The starting design is a 69-residue minibinder that lays its four-stranded sheet against an acyltransferase from a Phycisphaerae bacterium, with a helix reaching toward the target's C-terminal tail. Every structure and binding outcome here comes from computation, and none has been measured.

The target sequence is: MKCGIRVRVRRSVVIDKPWNVEVDDLVMFGDGAIVNAGEKITIGKRTTISQYAMLITVSGTTESGGKLDVRKEIKIEDDCWVASDAVVLPGSVIEEGVVVGARGCVDGRLPRWKICTGEPAVPRGDRVLYGTT

The starting binder is: DKKELLVKLAIKIANKLSIKVFGKPPKKPVRVYSDEDGNEVFGETDNGIKIEIELDDDGKIHIRVIINQ

Predicted structure:
Amino acid sequence: MKCGIRVRVRRSVVIDKPWNVEVDDLVMFGDGAIVNAGEKITIGKRTTISQYAMLITVSGTTESGGKLDVRKEIKIEDDCWVASDAVVLPGSVIEEGVVVGARGCVDGRLPRWKICTGEPAVPRGDRVLYGTT
Amino acid sequence: DKKELLVKLAIKIANKLSIKVFGKPPKKPVRVYSDEDGNEVFGETDNGIKIEIELDDDGKIHIRVIINQ
Repeated sequence: MKCGIRVRVRRSVVIDKPWNVEVDDLVMFGDGAIVNAGEKITIGKRTTISQYAMLITVSGTTESGGKLDVRKEIKIEDDCWVASDAVVLPGSVIEEGVVVGARGCVDGRLPRWKICTGEPAVPRGDRVLYGTT
Repeated sequence: DKKELLVKLAIKIANKLSIKVFGKPPKKPVRVYSDEDGNEVFGETDNGIKIEIELDDDGKIHIRVIINQ
């Protein structure tokens, strides 16, 4: 895994195919996070991947020697917070400063500096400090 | 106001954990973010504590703590 400086990875984190994963400075992976990098995963500076969050670049439906149906890269930009138990699906782009809500399911592009929650995760507010006008 | 309640809860937990884990409160106030409806609240400290609070559809409160240490 290519990584920047001061990257924190808990011992319980599982990274499949780490040669496809690039993380920038000050990225943190919480306990039990799963990084399934069948395709490239890039993670920008100061981004947190919280406990038990899953980054999935390959998902498929077939069995009995079938092929996986979806294989797409994941891009997570700088200053993101992917909350606990969130799932990031193949081809997702999480733009700078996004907060993905707990147990949120990301399928697509999330716009910068938004709080995005739910299944699927959609913008539900601006990422601004509580108590500021 | 449920948003204000969850925000106060996030701040209280973050401060208490900072004292328990690091022996002192955070130097700067806990930073808090929330969705529009106040169903999810996110708090973080300058010393590496993150709090995630979710009010689910059943009215139950889920609290997750991440400590960067």

The binder's first strand runs beside the target's tail, Arg127 to Tyr130. Its middle strands cover the target's Trp81 and neighbors, and its fourth strand lies by the target's Met28, Ser50 and Gln51. Replacements are always in the binder, and their contact partners are in the target. Each variant is compared with the parent sequence, the best design up to that point.

We begin with V32I+E52Y+N68S. Val32 makes a backbone hydrogen bond with the target's Tyr130, Glu52 hydrogen-bonds to Ser50, Trp81 and Ser84, and Asn68 rests on Met28. If the binder is edited this way, it is predicted to bind far less strongly, and it finds no reliable placement. Tyrosine may be too bulky for the polar niche of Glu52, though any of the three replacements could contribute.

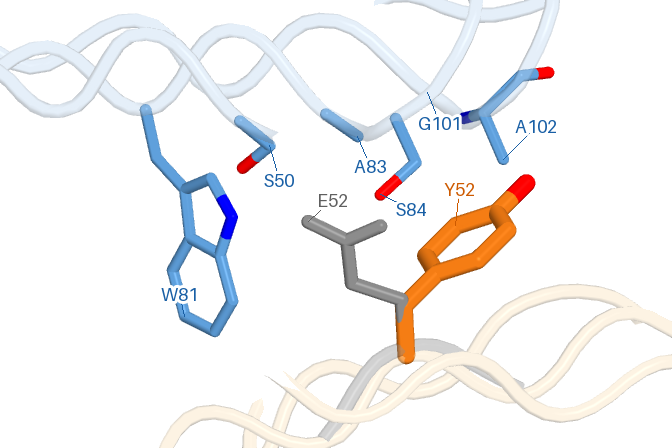
E52Y overlaid on the parent's pose near Ser50, Trp81 and Ser84, with the old side chain gray, the new one orange and target residues blue. These views use one predicted model apiece and draw its polar contacts as dashes; the text counts only contacts that most of the models share.

In F42M+K50W+N68E, Phe42 starts out against the target's Trp81, Val99 and Gly101, Lys50 against Thr48 and Trp81, and Asn68 against Met28. When these replacements are introduced, the modelled complex is much weaker, with no settled arrangement. Both sides of Trp81 change at once, so losing a flat ring on one and adding bulk on the other are both plausible causes.

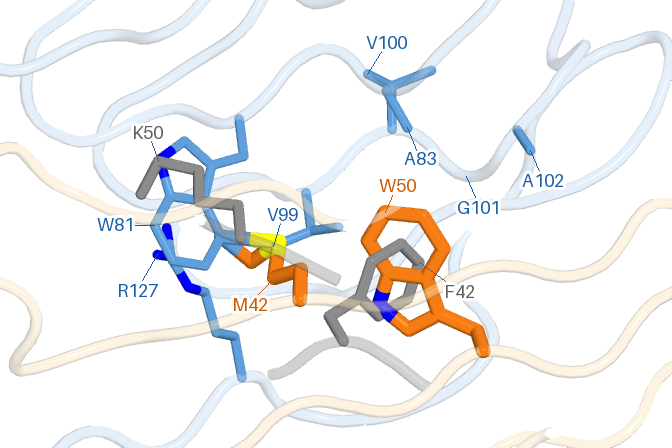
F42M and K50W beside the target's Trp81, Val99 and Gly101.

V32T+E52Q+I66D changes the valine beside Tyr130, the glutamate by Trp81 and Ser84, and Ile66, which lies on the target's Met28, Ser50 and Gln51. Once it is made, the predicted interaction is severely undermined and the docking becomes uncertain. Glutamine keeps the size of glutamate, so charge may matter at 52, but two hydrophobic residues also turn polar here.

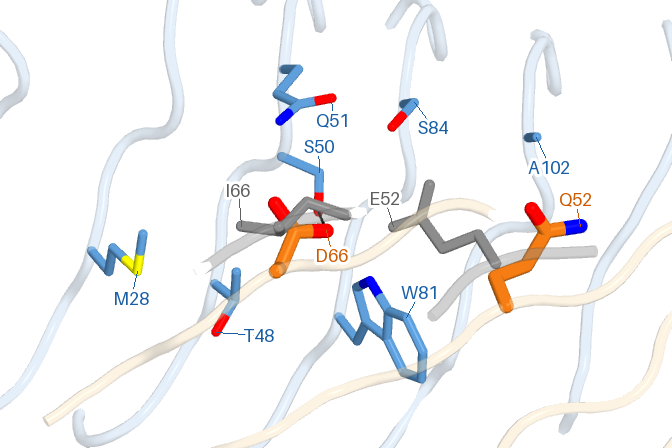
E52Q and I66D with the target's Met28, Ser50, Gln51, Trp81 and Ser84.

E36R+E44Q+I66Q involves Glu36, whose backbone bonds to the target's Arg124, Glu44, which leans on Trp81, and Ile66 again. With these edits the binder is expected to bind less strongly. Arg36 keeps the backbone bond, Gln44 only grazes Trp81 and Arg127, and Gln66 gains a hydrogen bond to Ser50 but leaves Met28. Phe42 also reaches Ile115. The lost packing may be the cost, or the removal of two acids near target arginines.

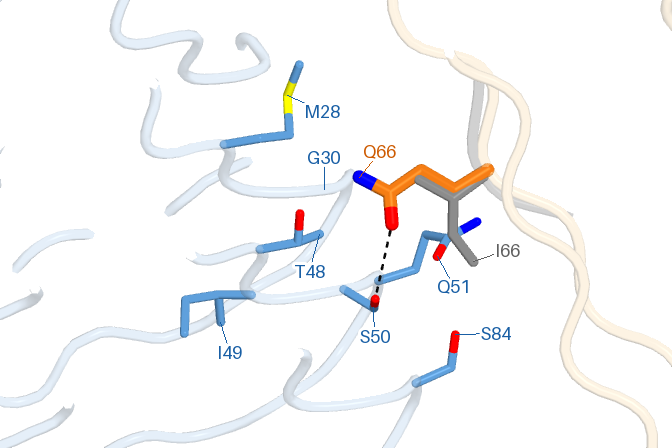
I66Q among the target's Met28, Ser50 and Gln51.

S34A+D35T+E36D covers the end of the first strand and the following loop. Ser34 is at the fringe of the target's Ile115 and Asp126, while Asp35 and Glu36 lie against Arg124. When it is introduced, the predicted complex is tighter, and this variant becomes the parent sequence. Ala34 stays peripheral and Asp36 keeps the backbone bond to Arg124. Thr35 and Phe42 now both touch Ile115, while Glu40 leaves Gly101. Better cover of the hydrophobic Ile115 may help, although no single replacement can be credited.

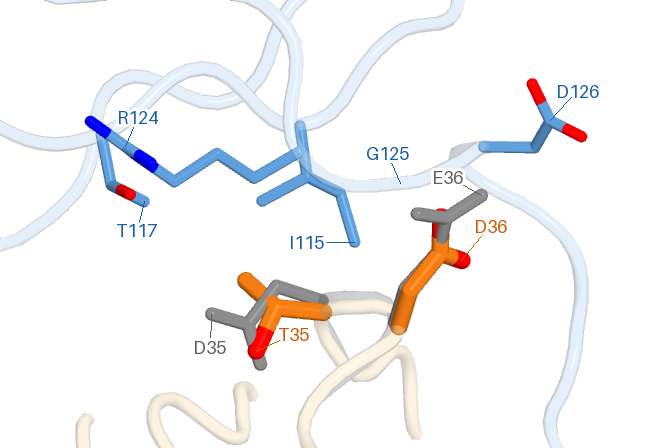
E36D and D35T near the target's Ile115 and Arg124.

V7I+Y33F+K50Q alters the helix residue Val7, which touches the target's Tyr130, along with Tyr33, which lies along Arg127, Val128 and Leu129, and Lys50, by Thr48 and Trp81. Once these are made, the computed interaction is greatly weakened. Ile7 still meets Tyr130, but Phe33 trades Val128 and Leu129 for Ile115, and Gln50 loses Thr48. Although Glu4 gains a hydrogen bond to Tyr130, Lys3 and Val32 stop packing against it, and Arg64 leaves Ser84. The grip on the tail seems to loosen despite the conservative chemistry.

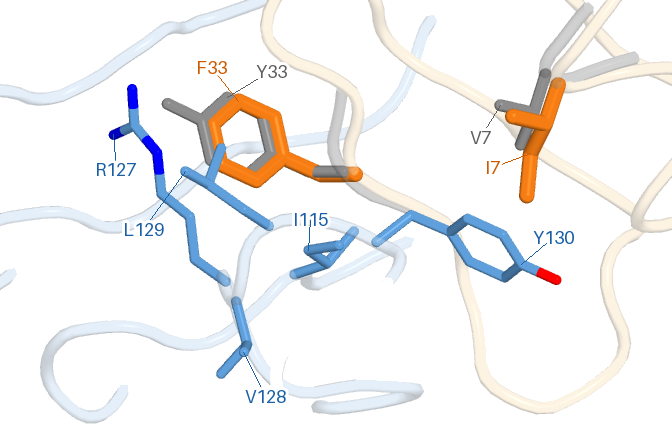
Y33F and V7I with the target's Ile115 and its tail from Arg127 to Tyr130.

D36P+F42R replaces the aspartate whose backbone bonds to Arg124 and the phenylalanine that covers Trp81, Val99, Gly101 and Ile115. If the parent is changed this way, predicted binding is far weaker and no dependable complex emerges. Proline has no amide hydrogen to donate and restricts the loop, while arginine brings charge to a hydrophobic patch. Either could be enough.

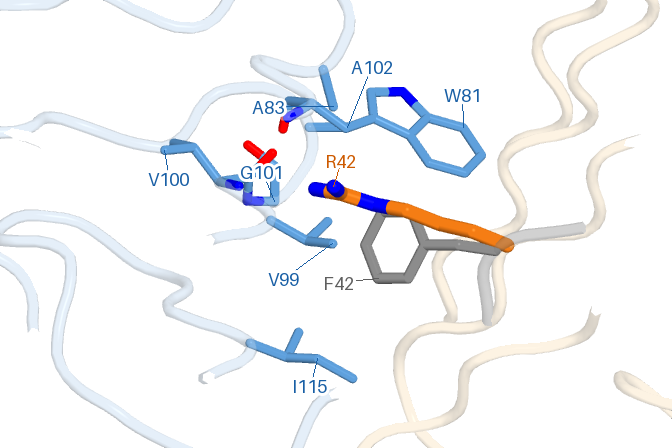
F42R overlaid on the parent's pose by Trp81, Val99, Gly101 and Ile115.

K50A+I66N shortens the lysine lying on the target's Thr48 and Trp81 and swaps out the isoleucine on Met28, Ser50 and Gln51. When the pair is introduced, the modelled complex is weaker. Ala50 retains only Trp81, and Asn66 hardly reaches Ser50 and Gln51. Both positions appear to give up packing with nothing in return.

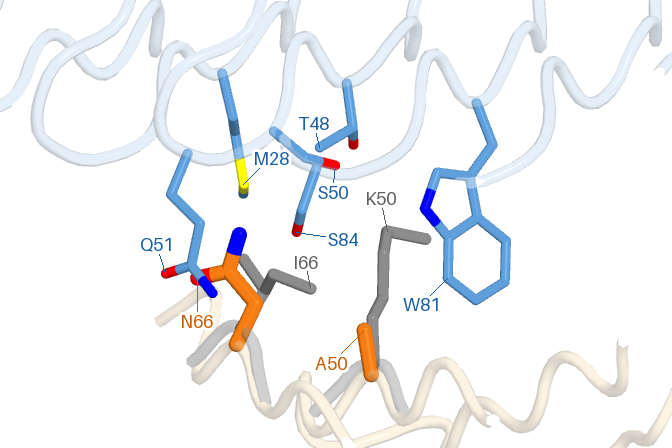
I66N and K50A near the target's Met28, Thr48, Ser50, Gln51 and Trp81.

K50P+I66Y+N68R revisits those two positions and their partners, adding the asparagine on Met28. Once it is made, the predicted interaction is badly undermined, and the binder's position is unresolved. Proline probably disturbs the third strand, and Arg68 would bring positive charge toward the target's Arg8 and Arg10. The tyrosine's part cannot be separated.

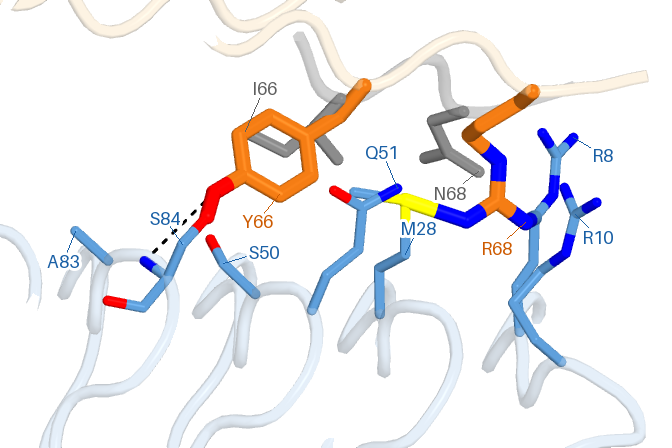
I66Y and N68R near the target's Arg8, Arg10, Met28 and Gln51.

E52Y+V65Q takes Glu52 from its hydrogen bonds with Ser50, Trp81 and Ser84, and changes Val65, whose backbone bonds to the target's Gln51. So edited, the binder is expected to bind much less strongly, and it has no trustworthy pose. Since Val65 binds through its main chain, suspicion falls again on Tyr52, although glutamine could also unsettle the binder's fold.

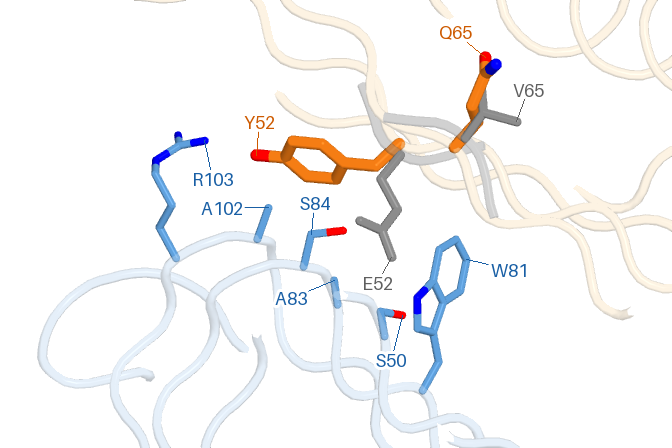
E52Y and V65Q with the target's Ser50, Trp81 and Ser84.

In A34M+E44D+K50E, Ala34 only brushes Ile115 and Asp126. Glu44 touches Trp81 and, in this parent, forms a salt bridge with the target's Arg127, while Lys50 lies on Thr48 and Trp81. When all three are replaced, the predicted complex is far weaker and poorly defined. Aspartate may fall short of Arg127, methionine may crowd the strand, and Glu50 adds another acid near Glu52.

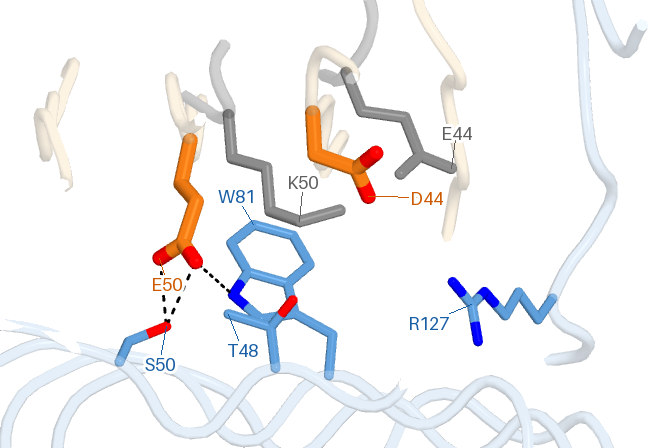
K50E and E44D by the target's Thr48, Trp81 and Arg127.

D56E lengthens an acid on the third strand that just skims the target's Arg103. Once it is made, the predicted interaction is essentially preserved, and the parent sequence is kept. Glu56 remains equally marginal, so the extra methylene apparently buys nothing.

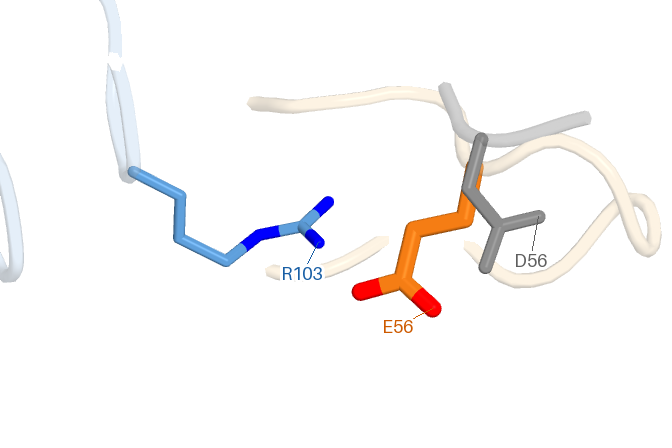
D56E beside the target's Arg103.

Y33V+E52T puts short, branched side chains in place of the tyrosine along Arg127 to Leu129 and the glutamate by Ser50, Trp81 and Ser84. If the binder carries both, it is predicted to bind far less strongly, with no convincing docking. These residues suit a strand, but they probably lack the reach of the originals.

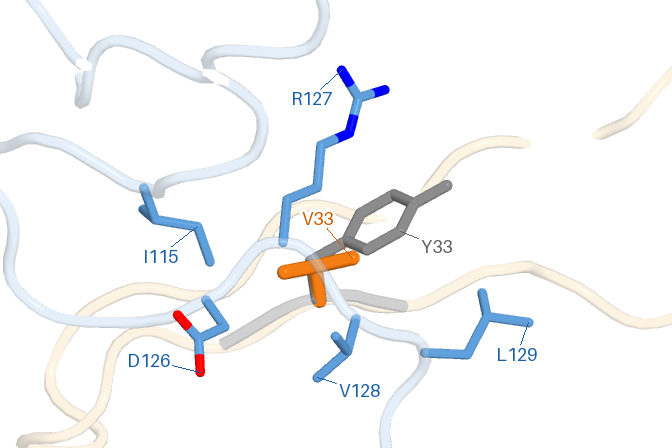
Y33V overlaid on the parent's pose near Arg127, Val128 and Leu129.

E44L+E52R removes both glutamates around the target's Trp81, one paired with Arg127 and the other bonded to Ser50 and Ser84. When it is introduced, the computed complex is much weaker and cannot be placed with confidence. Leucine cannot form the salt bridge, and arginine offers donors where the parent offers acceptors, close to the target's own Arg103.

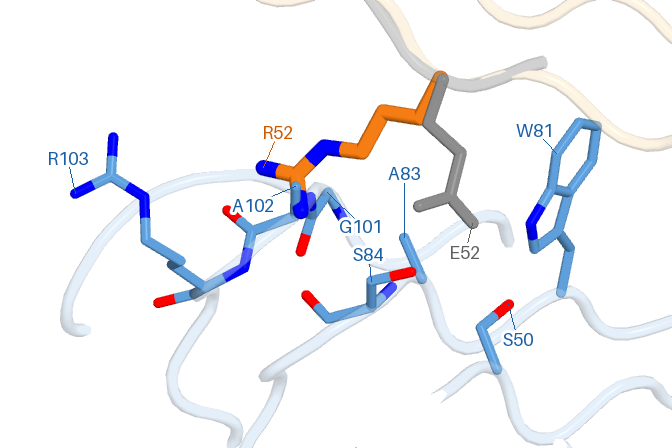
E52R overlaid on the parent's pose among Ser50, Trp81, Ser84 and Arg103.

Y33K changes only the tyrosine lying along the target's Arg127, Val128 and Leu129. Once it is made, the predicted interaction is severely undermined, leaving no well-defined complex. Here the effect belongs to one position. Lysine likely loses the ring's broad surface while setting a positive charge beside Arg127. The variants carrying Phe33 or Val33 also fared poorly, which fits a preference for tyrosine itself.

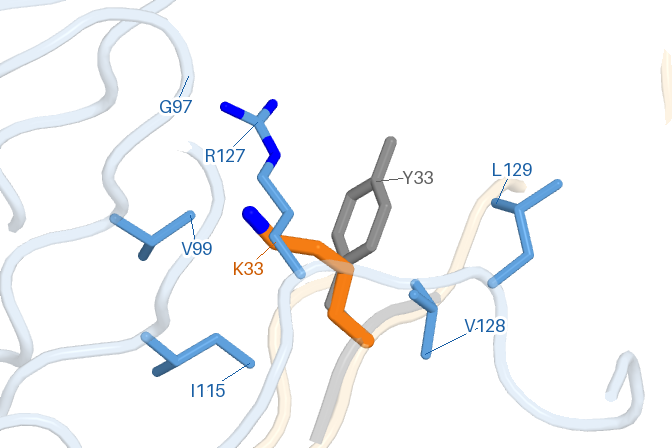
Y33K overlaid on the parent's pose near Ile115, Arg127, Val128 and Leu129.

E4Q+F42R combines a helix glutamate that scarcely contacts Tyr130 with the phenylalanine on Trp81, Val99, Gly101 and Ile115. If these edits are applied, expected binding is far weaker, and the binder has no clear seat. Given how peripheral Glu4 is, the likelier cause is arginine in place of a ring on that hydrophobic patch.

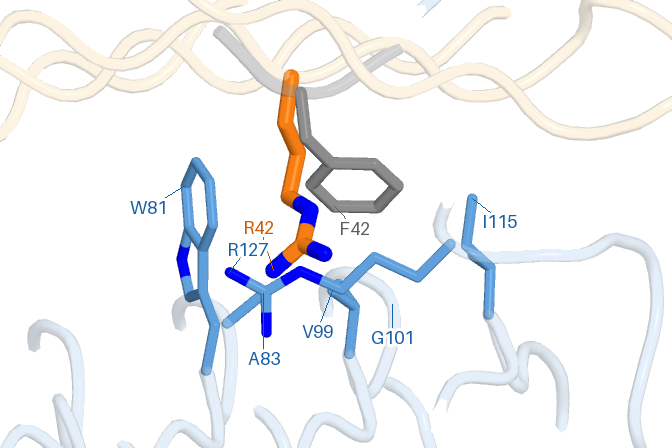
F42R overlaid on the parent's pose near Trp81, Val99, Ile115 and Arg127.

I66E+N68F changes the isoleucine on the target's Met28, Ser50 and Gln51 and the asparagine on Met28. When it is introduced, the predicted complex is tighter, and the variant becomes the parent sequence. Glu66 hydrogen-bonds to Ser50 and the backbone of Gln51, while Phe68 spreads over Met28, Gly30 and Thr48. Elsewhere Arg64 gains Ala102, Glu40 loses its bond to the Ala102 backbone, Glu44 leaves Trp81, and Glu52 gives up its bond to Ser50. The pair may work by dividing the labor: Gln66 also reached Ser50, but without a ring at 68 to cover Met28. Neither replacement is tested alone.

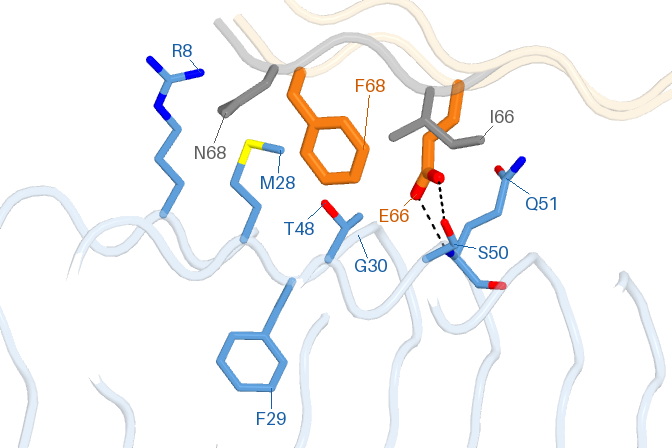
I66E and N68F with the target's Met28, Gly30, Thr48, Ser50 and Gln51.

T35I+F42A enlarges the threonine resting on the target's Arg124 and trims the phenylalanine on Trp81, Val99, Gly101 and Ile115. Once both are made, the modelled interaction is greatly weakened and the pose is uncertain. Alanine would leave the hydrophobic patch largely uncovered, which seems the simplest explanation, though Ile35 may contribute.

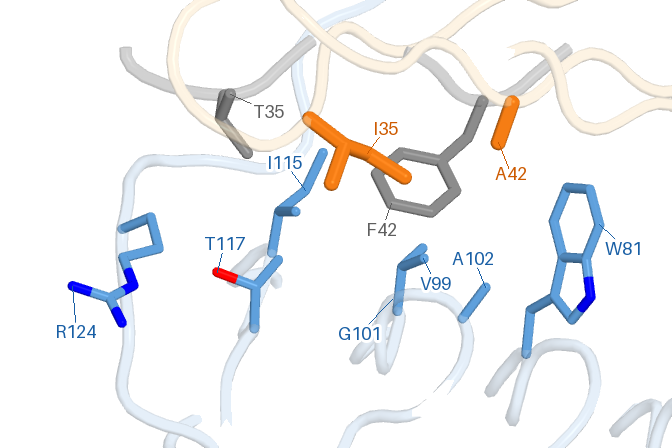
F42A and T35I near the target's Trp81, Val99, Ile115 and Arg124.

E40D shortens a second-strand glutamate that touches and hydrogen-bonds to the target's Thr117. If the binder is edited by E40D, it is predicted to bind more strongly, and this replacement is carried forward. Asp40 still touches Thr117 but drops the hydrogen bond, and Thr35 regains a contact with Ile115 that had lapsed. The shorter acid may let the neighboring loop settle, but the contacts do not clearly explain the gain.

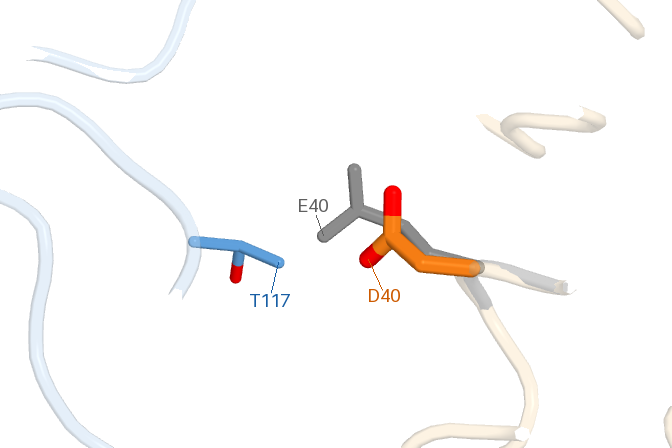
E40D beside the target's Thr117.

The best design overall is the starting binder with S34A+D35T+E36D+E40D+I66E+N68F. It is predicted to bind far more strongly than the start, with a confidently modelled interface.

Its sequence is: DKKELLVKLAIKIANKLSIKVFGKPPKKPVRVYATDDGNDVFGETDNGIKIEIELDDDGKIHIRVEIFQ

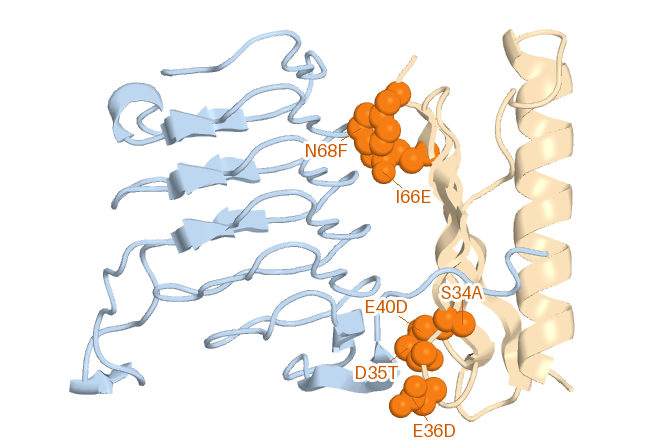
The whole final complex, with the target pale blue, the binder pale orange and the side chains changed from the start as orange spheres.

For this target, the predictions favor aromatic side chains at three binder positions: Tyr33 along the target's tail, Phe42 on the patch of Trp81, Val99, Gly101 and Ile115, and Phe68 over Met28, Gly30 and Thr48. They favor glutamate at 52 for hydrogen bonding to Ser84 and, alongside Phe68, at 66 for Ser50 and Gln51. Lys50 supplies a long chain against Thr48 and Trp81. The loop does best with Thr35 and Asp36 by Arg124, and position 40 with the shorter acid by Thr117.

The best model also has salt bridges from Glu44 to the target's Arg127, Glu54 to Arg103 and Arg64 to Asp85, although 54 and 64 are never varied. Backbone hydrogen bonds from binder positions 32, 36, 65, 67 and 68 fasten the edges, which argues for preserving the shape of those segments.

The predictions discourage lysine at 33, charged or small residues at 42, departures from glutamate at 52, proline in the contacting strands and loop, and new positive charge near the target's arginines. Of these warnings, only the one about Lys33 rests on a single replacement, and the others are inferred from variants that change several residues together.